Substitutions in a nanobody modelled against an Acetobacteraceae aldolase

The starting design is a nanobody that lies against a mostly helical surface of an Acetobacteraceae aldolase, touching it with all three CDR loops and part of its framework. All structures and binding outcomes here are computed, and none has been measured. Numbering runs sequentially along each chain rather than following an antibody scheme.

Target sequence, possibly a single domain: MPTTLQDREQAFEAKFAHDEEVRFLTRARRDKLFAHWAATELRLSEADTNALVKAVIAIPDGPGHEQALLRHVGDRLRGRSAGSEASLAAALGRCMEQAKLLEATADRSGTA

Starting nanobody: EVQLVESGGGLVQAGGSLRLSCVASGIDIETNMMAWYRQPPGNERDWVATIFSERLFYADSVKGRFTVSRDNAKNTLYLQMNSLEPEDTATYYCWDDFDNIWGQGTLVTVSS

The two are predicted to dock like this:
């Protein structure tokens, strides 16, 4: 059936909302990878790694999310070379690239 | 070792309901991104739903009919399926996004 103008606008809005959901999930994958990176730098036990992941997952979504994430992890890494602003930004960028690869895998039908 | 074990599948008449379970071991389901996928006979796996933190995401085809939830104390993911239609016939899998681990699947057959 051909769509009306209102039907086309609703389809565009639905696609935009879907794309935002995908971006949210990919950022969540990035954040979890970032917590694991930090845990490795800190040589945390499994229990302490899980606690760090829980703390990172609890950071509220919204405009200040990334800044809060960097502050939280940066505070834990204070005084280490890995905790410099440059190192944190680089690590977060690598985690984002990894998260995008995981997103592509998650979107493929019939694959593990 | 991460393992996911689905159960609760079976034969149900159109309009009926089923609740699927996915018991996880080797991971903490509370801090993971968990999903349900389904594979209709002769077709590719299709995304059904994702739960991460306090956020729930559903495929359009199941919105309003299916509900994903978890019980952190039992480390178990659930899929409540209501108003089932013959097109919902599939093997249902739970998936651990971070570890890329799939369960064995549980078959749901919806008769007309």
């Amino acid at each position: 059936m051909p769509t009306t103008l209102q039907d086309r606008e609703q389809a565009f809005e639905a696609k935009f909302a879907h794309d935002e959901e995908v971006r949210f999930l990919t950022r969540a994958r990035r954040d979890k990878l970032f917590a694991h990176w930090a845990a490795t730098e800190l040589r945390l036990s499994e229990a302490d790694t899980n606690a760090l992941v829980k703390a990172v997952i609890a950071i509220p979504d919204g405009p200040g999310h990334e800044q809060a994430l960097l502050r939280h992890v940066g505070d834990r890494l204070r005084g280490r070379s890995a905790g410099s602003e440059a190192s944190l930004a680089a690590a977060l960028g690598r985690c984002m690239e990894q998260a995008k690869l995981l997103e592509a895998t998650a979107d493929r039908s019939g694959t593990a | 070792e991460v393992q996911l074990v689905e159960s609760g599948g079976g034969l149900v008449q159109a309009g009926g309901s089923l609740r699927l379970s996915c018991v996880a071991s080797g991971i903490d389901i509370e801090t993971n991104m968990m999903a349900w996928y389904r594979q209709p006979p002769g077709n590719e796996r299709d995304w059904v739903a994702t739960i991460f933190s306090e956020r729930l995401f559903y495929a359009d085809s199941v919105k309003g009919r299916f509900t994903v939830s978890r019980d952190n104390a039992k480390n178990t993911l659930y899929l409540q399926m209501n108003s089932l239609e013959p097109e919902d016939t599939a093997t249902y899998y739970c998936w651990d996004d971070f570890d890329n681990i799939w369960g064995q699947g549980t078959l749901v057959t919806v008769s007309s």

In CDR1, Glu30 forms a salt bridge with target Lys54, Thr31 and Asn32 hydrogen-bond to target Lys32, and Met33 rests on target Leu25 and Arg29. In CDR2, Phe52, Arg55 and Phe57 gather around target Phe24. In CDR3, Asp97 pairs with target Arg29, while Phe98 lies against target Lys32, Leu33 and His36. Each trial alters the incumbent, the best nanobody so far, and is compared with it.

Trial 1 combines Asp28Glu, at a position without steady contact, with Phe57Leu, whose ring covers target Glu21, Phe24 and Leu25. The variant ranks worse. Leu57 reaches target His18 but loses Phe24, the pose shifts, and binder Phe98 leaves target Leu33 and His36. The aromatic ring may help hold the nanobody in register.

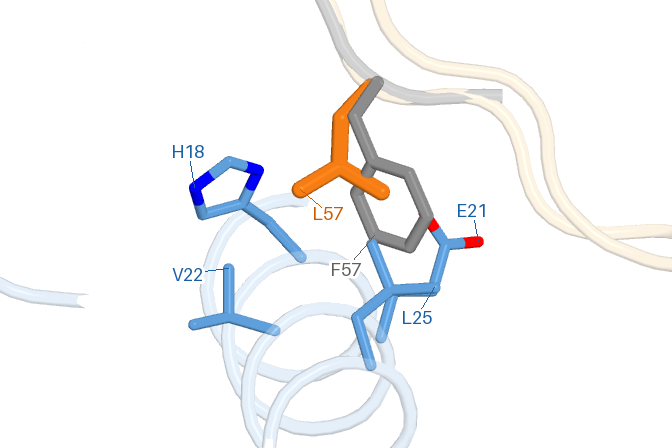
Phe57Leu beside target His18, Glu21 and Leu25, with the old binder laid onto the new pose; the old side chain is gray, the new one orange and target residues blue. The close-ups each come from a single predicted structure, whose polar contacts are dashed; a bond that most other predictions lack is treated as absent in the text.

Trial 2 introduces Ser53Arg and Asn100Glu. The serine grazes target Ile57, and the asparagine grazes target Thr105 and Ala112. The modelled interface deteriorates, and no reliable pose emerges. A charge beside the nonpolar target Ile57 may be unwelcome, although either substitution could be responsible.

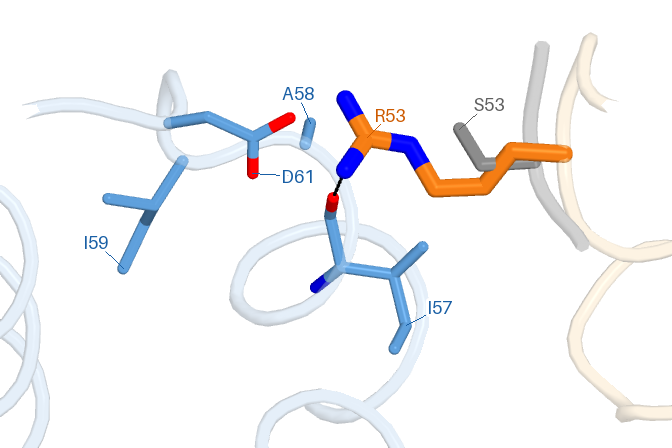
Ser53Arg near target Ile57, Ala58 and Asp61.

Trial 3 pairs Thr31Trp with Arg55His. Thr31 touches target Lys54 and makes a backbone hydrogen bond to Lys32; Arg55 lies on target Phe24 and forms a salt bridge with Asp61. This design ranks better and becomes the incumbent. Trp31 spreads over target Lys54, Ile57 and Ala58, while His55 stays on Phe24 and hydrogen-bonds to Asp61. Binder Phe98 trades target Leu33 for Ala28, Arg29 and Ile57. The added nonpolar packing plausibly outweighs the loss of the salt bridges from binder positions 30 and 55 and the hydrogen bonds from 31 and 32.

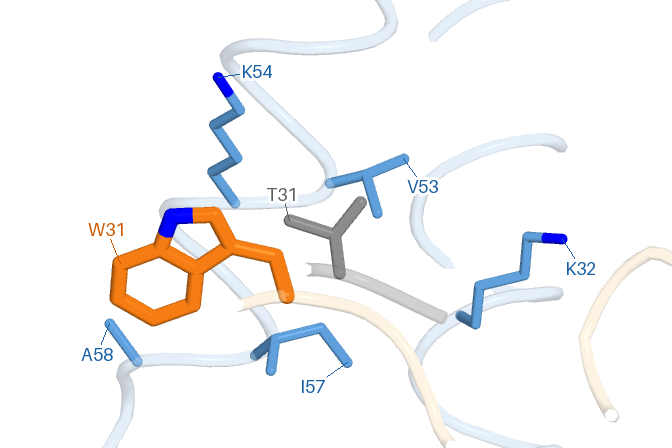
Thr31Trp with target Lys32, Lys54, Ile57 and Ala58.

In trial 4, Ser53Phe replaces a residue now without steady contact, and Phe98Trp enlarges a ring lying on target Ala28, Arg29, Lys32 and Ile57. The result ranks far worse. Phe53 gains target Ile57, but Trp98 lacks both that contact and its predecessor's backbone hydrogen bond to target Lys32. Binder Trp31 also loses target Ala58, and His55 its bond to target Asp61. The larger rings may fit poorly among their present neighbours.

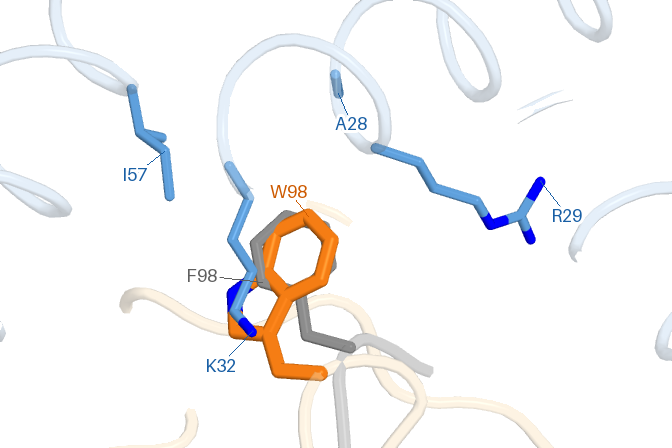
Phe98Trp with target Ala28, Arg29, Lys32 and Ile57.

Trial 5 makes His55Arg, at the contact with target Phe24 and Asp61, and Phe57Asp, on target Glu21, Phe24 and Leu25. The modelled interface deteriorates sharply, leaving the pose uncertain. Since the starting design accommodates Arg55, suspicion falls on Asp57, which removes a ring and would bring negative charge near target Glu21.

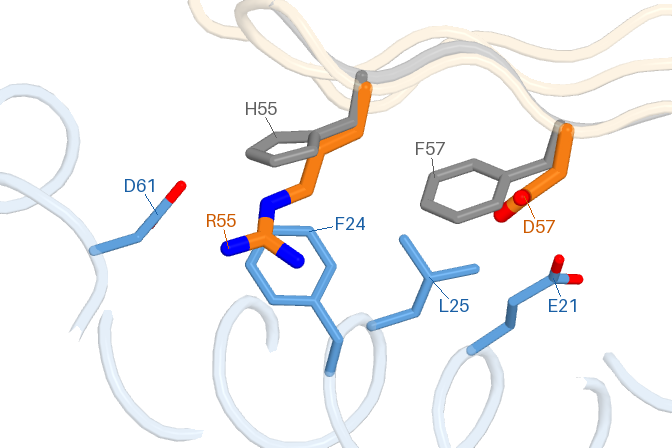
Phe57Asp and His55Arg, laid onto the earlier design's pose, with target Glu21, Phe24, Leu25 and Asp61.

Trial 6 joins Met33Val, which shortens a side chain resting on target Leu25 and Arg29, to Ala59Gln, which has no regular partner. It ranks far worse and yields no dependable placement. Valine may be too short to fill the space, though an effect of the glutamine cannot be excluded.

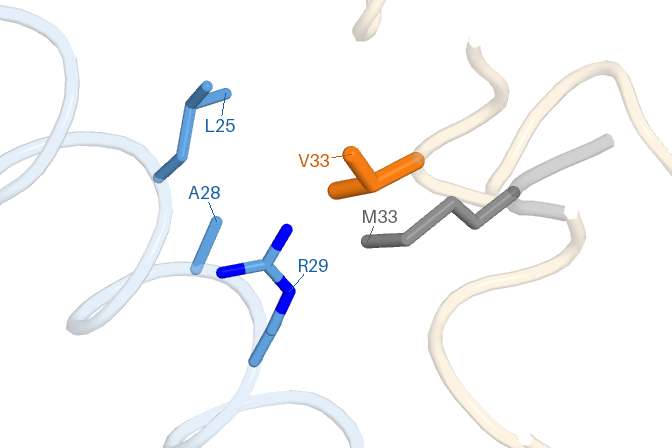
Met33Val with target Leu25, Ala28 and Arg29.

Trial 7 tests Asp28Ile and Phe98Met. The aspartate only brushes target Lys54, whereas the phenylalanine sits among target Ala28, Arg29, Lys32 and Ile57. The ranking is much worse, with no trustworthy pose. A flexible methionine is probably a poor stand-in for a broad, rigid ring.

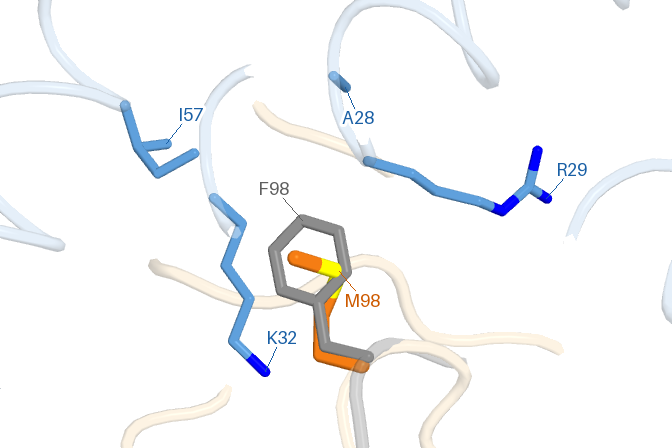
Phe98Met, laid onto the earlier design's pose, with target Ala28, Arg29, Lys32 and Ile57.

Trial 8 places glutamine at two sites: Asp28Gln, on the fringe of target Lys54, and His55Gln, against target Phe24 and Asp61. The modelled interface deteriorates greatly, and the pose is unresolved. Glutamine can donate a hydrogen bond, but may cover target Phe24 less well than histidine or arginine. Binder Asp28 might also matter, since every variant replacing it ranks worse.

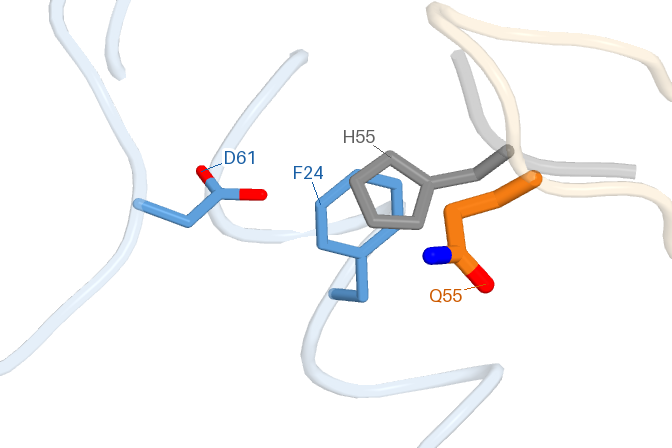
His55Gln with target Phe24 and Asp61.

Trial 9 combines Met33Ile, on target Leu25 and Arg29, with Phe98Trp, on target Ala28, Arg29, Lys32 and Ile57. The modelled interface improves, and both substitutions are carried forward. Ile33 keeps the methionine's partners, but the pose shifts and Trp98 settles on target Lys32, Leu33 and His36. Binder Asn32 regains its hydrogen bond to target Lys32, while Tyr37 picks up target Gly110 and Phe52 target Leu25. The contrast with trial 4 suggests that the tryptophan's value depends on its surroundings, perhaps on the more compact Ile33.

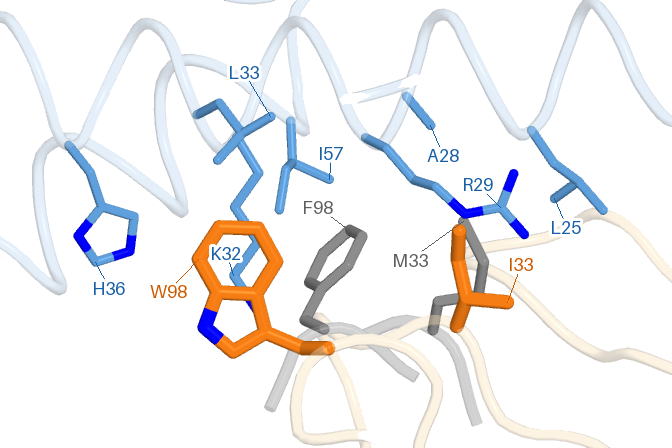
Phe98Trp and Met33Ile with target Leu25, Arg29, Lys32, Leu33 and His36.

Trial 10 applies Ile29Leu, which has no lasting target contact, and Ile33Met, on target Leu25 and Arg29. The variant ranks far worse. Neither position changes partners, so the contacts offer no explanation. Met33 again accompanies Trp98, as in trial 4, which hints at a poor pairing, although Leu29 could instead disturb CDR1.

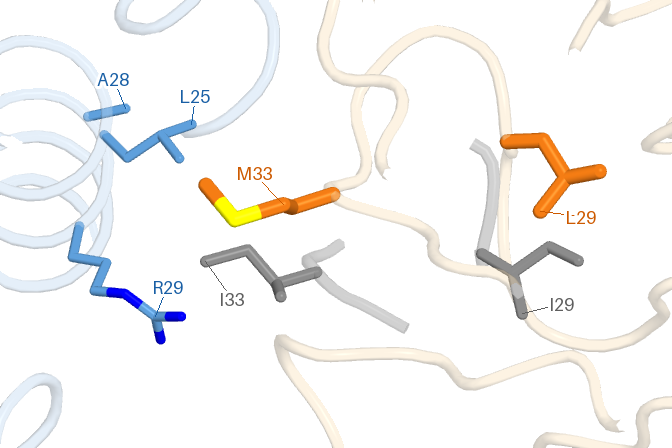
Ile33Met and Ile29Leu with target Leu25, Ala28 and Arg29.

Trial 11 couples Phe57Tyr, on target Glu21, Phe24 and Leu25, with Asp97Ser, at the salt bridge to target Arg29. A large deterioration of the modelled interface follows, without a credible pose. Serine cannot supply the charge pairing, and the tyrosine hydroxyl may be awkward to bury; their effects cannot be separated.

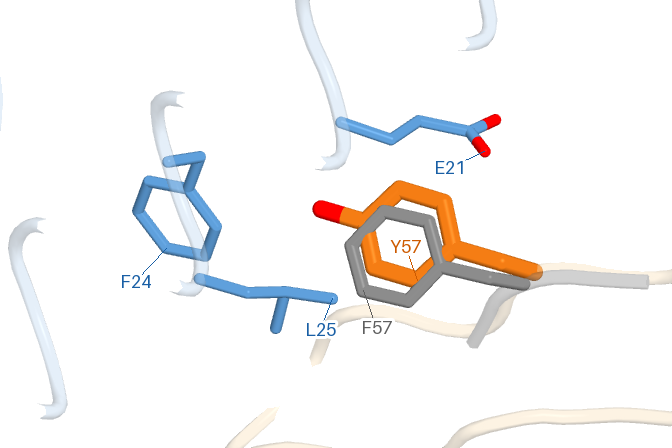
Phe57Tyr with target Glu21, Phe24 and Leu25.

In trial 12, Thr50Asp alters a residue just touching target Leu25, and Trp98Ser one lying across target Lys32, Leu33 and His36. This pair ranks much worse and cannot be placed reliably. Losing the indole presumably removes substantial packing, while the aspartate would set a charge beside a hydrophobic residue.

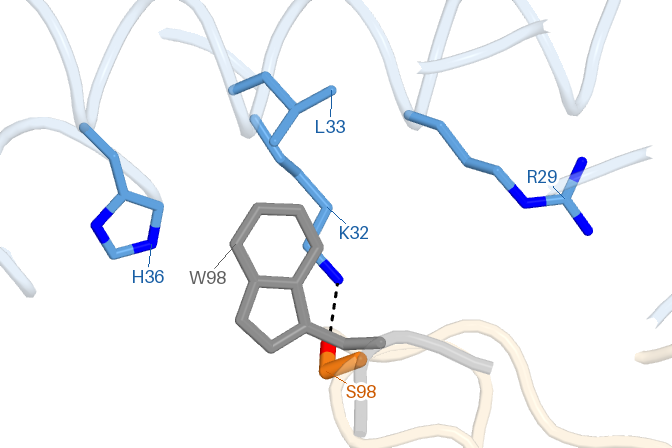
Trp98Ser with target Arg29, Lys32, Leu33 and His36.

Trial 13 introduces Met34Ile and Ser53Phe, neither original residue having a steady partner on the target. The design ranks better and takes over as incumbent. Phe53 packs against target Ile57, while binder Phe52 gives up target Leu25. Ile34 still makes no steady contact, so any contribution is probably internal. The added hydrophobic cover may help, but Phe53 makes the same contact in trial 4, so it is no guarantee.

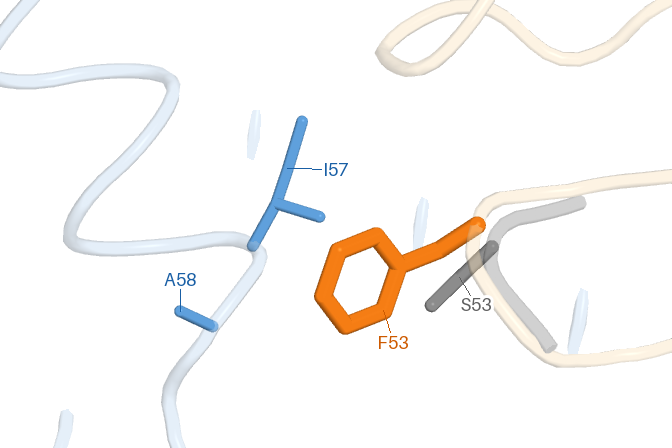
Ser53Phe with target Ile57 and Ala58.

Trial 14 makes Phe53Leu, on target Ile57, and Asp97Glu, paired with target Arg29. The modelled interface deteriorates. Both replacements keep those contacts and binder Phe52 regains target Leu25, but His55 loses its hydrogen bond to target Asp61. Side-chain shape and length therefore seem to matter even when the chemistry is conserved.

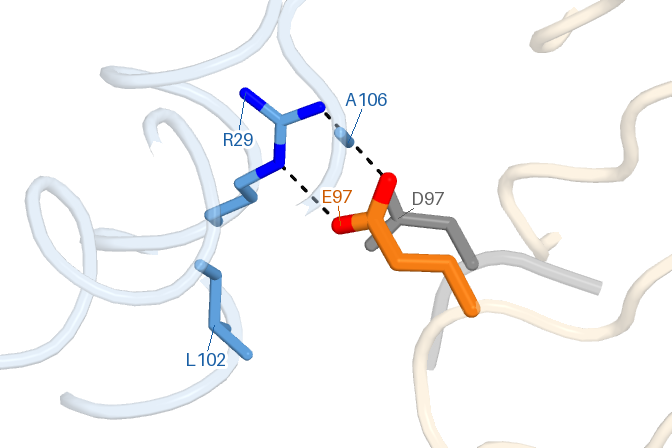
Asp97Glu with target Arg29, Leu102 and Ala106.

Trial 15 pairs Phe52Asn, on target Phe24, Ala28 and Ile57, with Asp97Lys, opposite target Arg29. It ranks far worse, and no convincing pose forms. Either could be costly: asparagine offers little to a hydrophobic patch, and lysine would turn a charge attraction into repulsion.

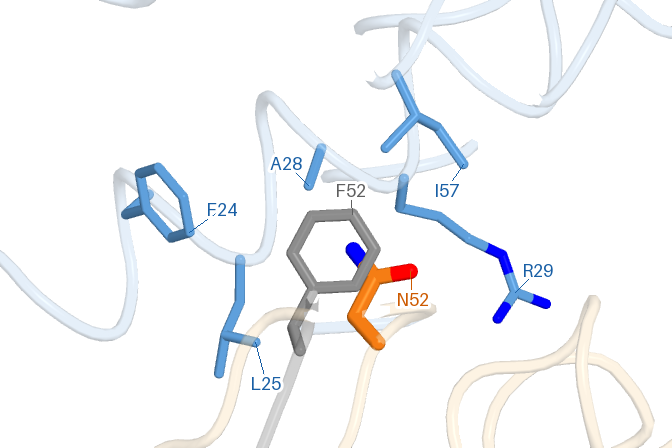
Phe52Asn with target Phe24, Leu25, Ala28 and Ile57.

Trial 16 tests Trp31Lys, on target Lys54 and Ile57, and Trp95Tyr, on target Ala106. The modelled interface deteriorates markedly, with the placement left in doubt. Lysine would face a like charge at target Lys54, and both substitutions probably reduce nonpolar packing.

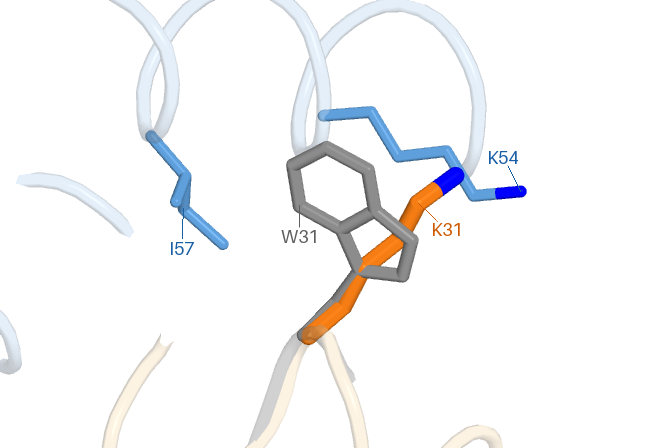
Trp31Lys, laid onto the earlier design's pose, with target Lys54 and Ile57.

The best design overall comes from trial 13 and carries Thr31Trp, Met33Ile, Met34Ile, Ser53Phe, Arg55His and Phe98Trp. It ranks far better than the start, and its interface is predicted with confidence.

Final nanobody: EVQLVESGGGLVQAGGSLRLSCVASGIDIEWNIIAWYRQPPGNERDWVATIFFEHLFYADSVKGRFTVSRDNAKNTLYLQMNSLEPEDTATYYCWDDWDNIWGQGTLVTVSS

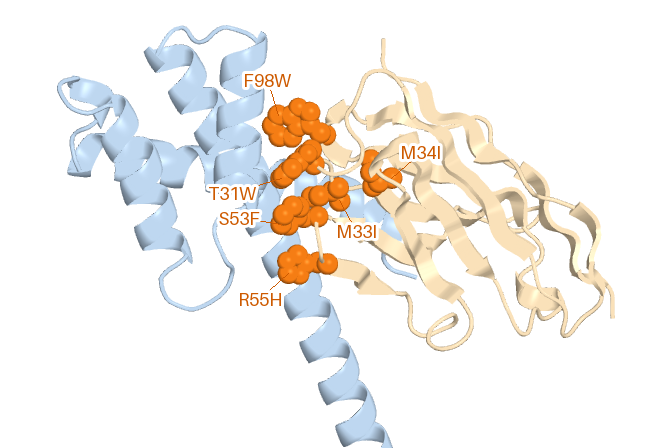
The final complex, with the target pale blue, the binder pale orange and side chains that differ from the start as orange spheres.

For this target, the predictions favor broad aromatic packing supported by a few well-placed polar contacts. Binder Phe52 and Phe57 cover the patch around target Phe24, Trp31 and Phe53 close over target Ile57, and Trp95 rests on target Ala106. Binder Trp98 spans target Lys32, Leu33 and His36, and fares best alongside Ile33, which meets target Leu25 and Arg29. The preferred polar groups are a short acid at binder position 97 for target Arg29, histidine at 55 for target Asp61, and asparagine at 32 for target Lys32.

The predictions disfavor replacing the binder's rings with smaller or polar side chains, adding charge beside the hydrophobic patches, and facing target Glu21, Arg29 or Lys54 with like charges. Because substitutions are tested in pairs, these preferences apply most securely to the combinations modelled.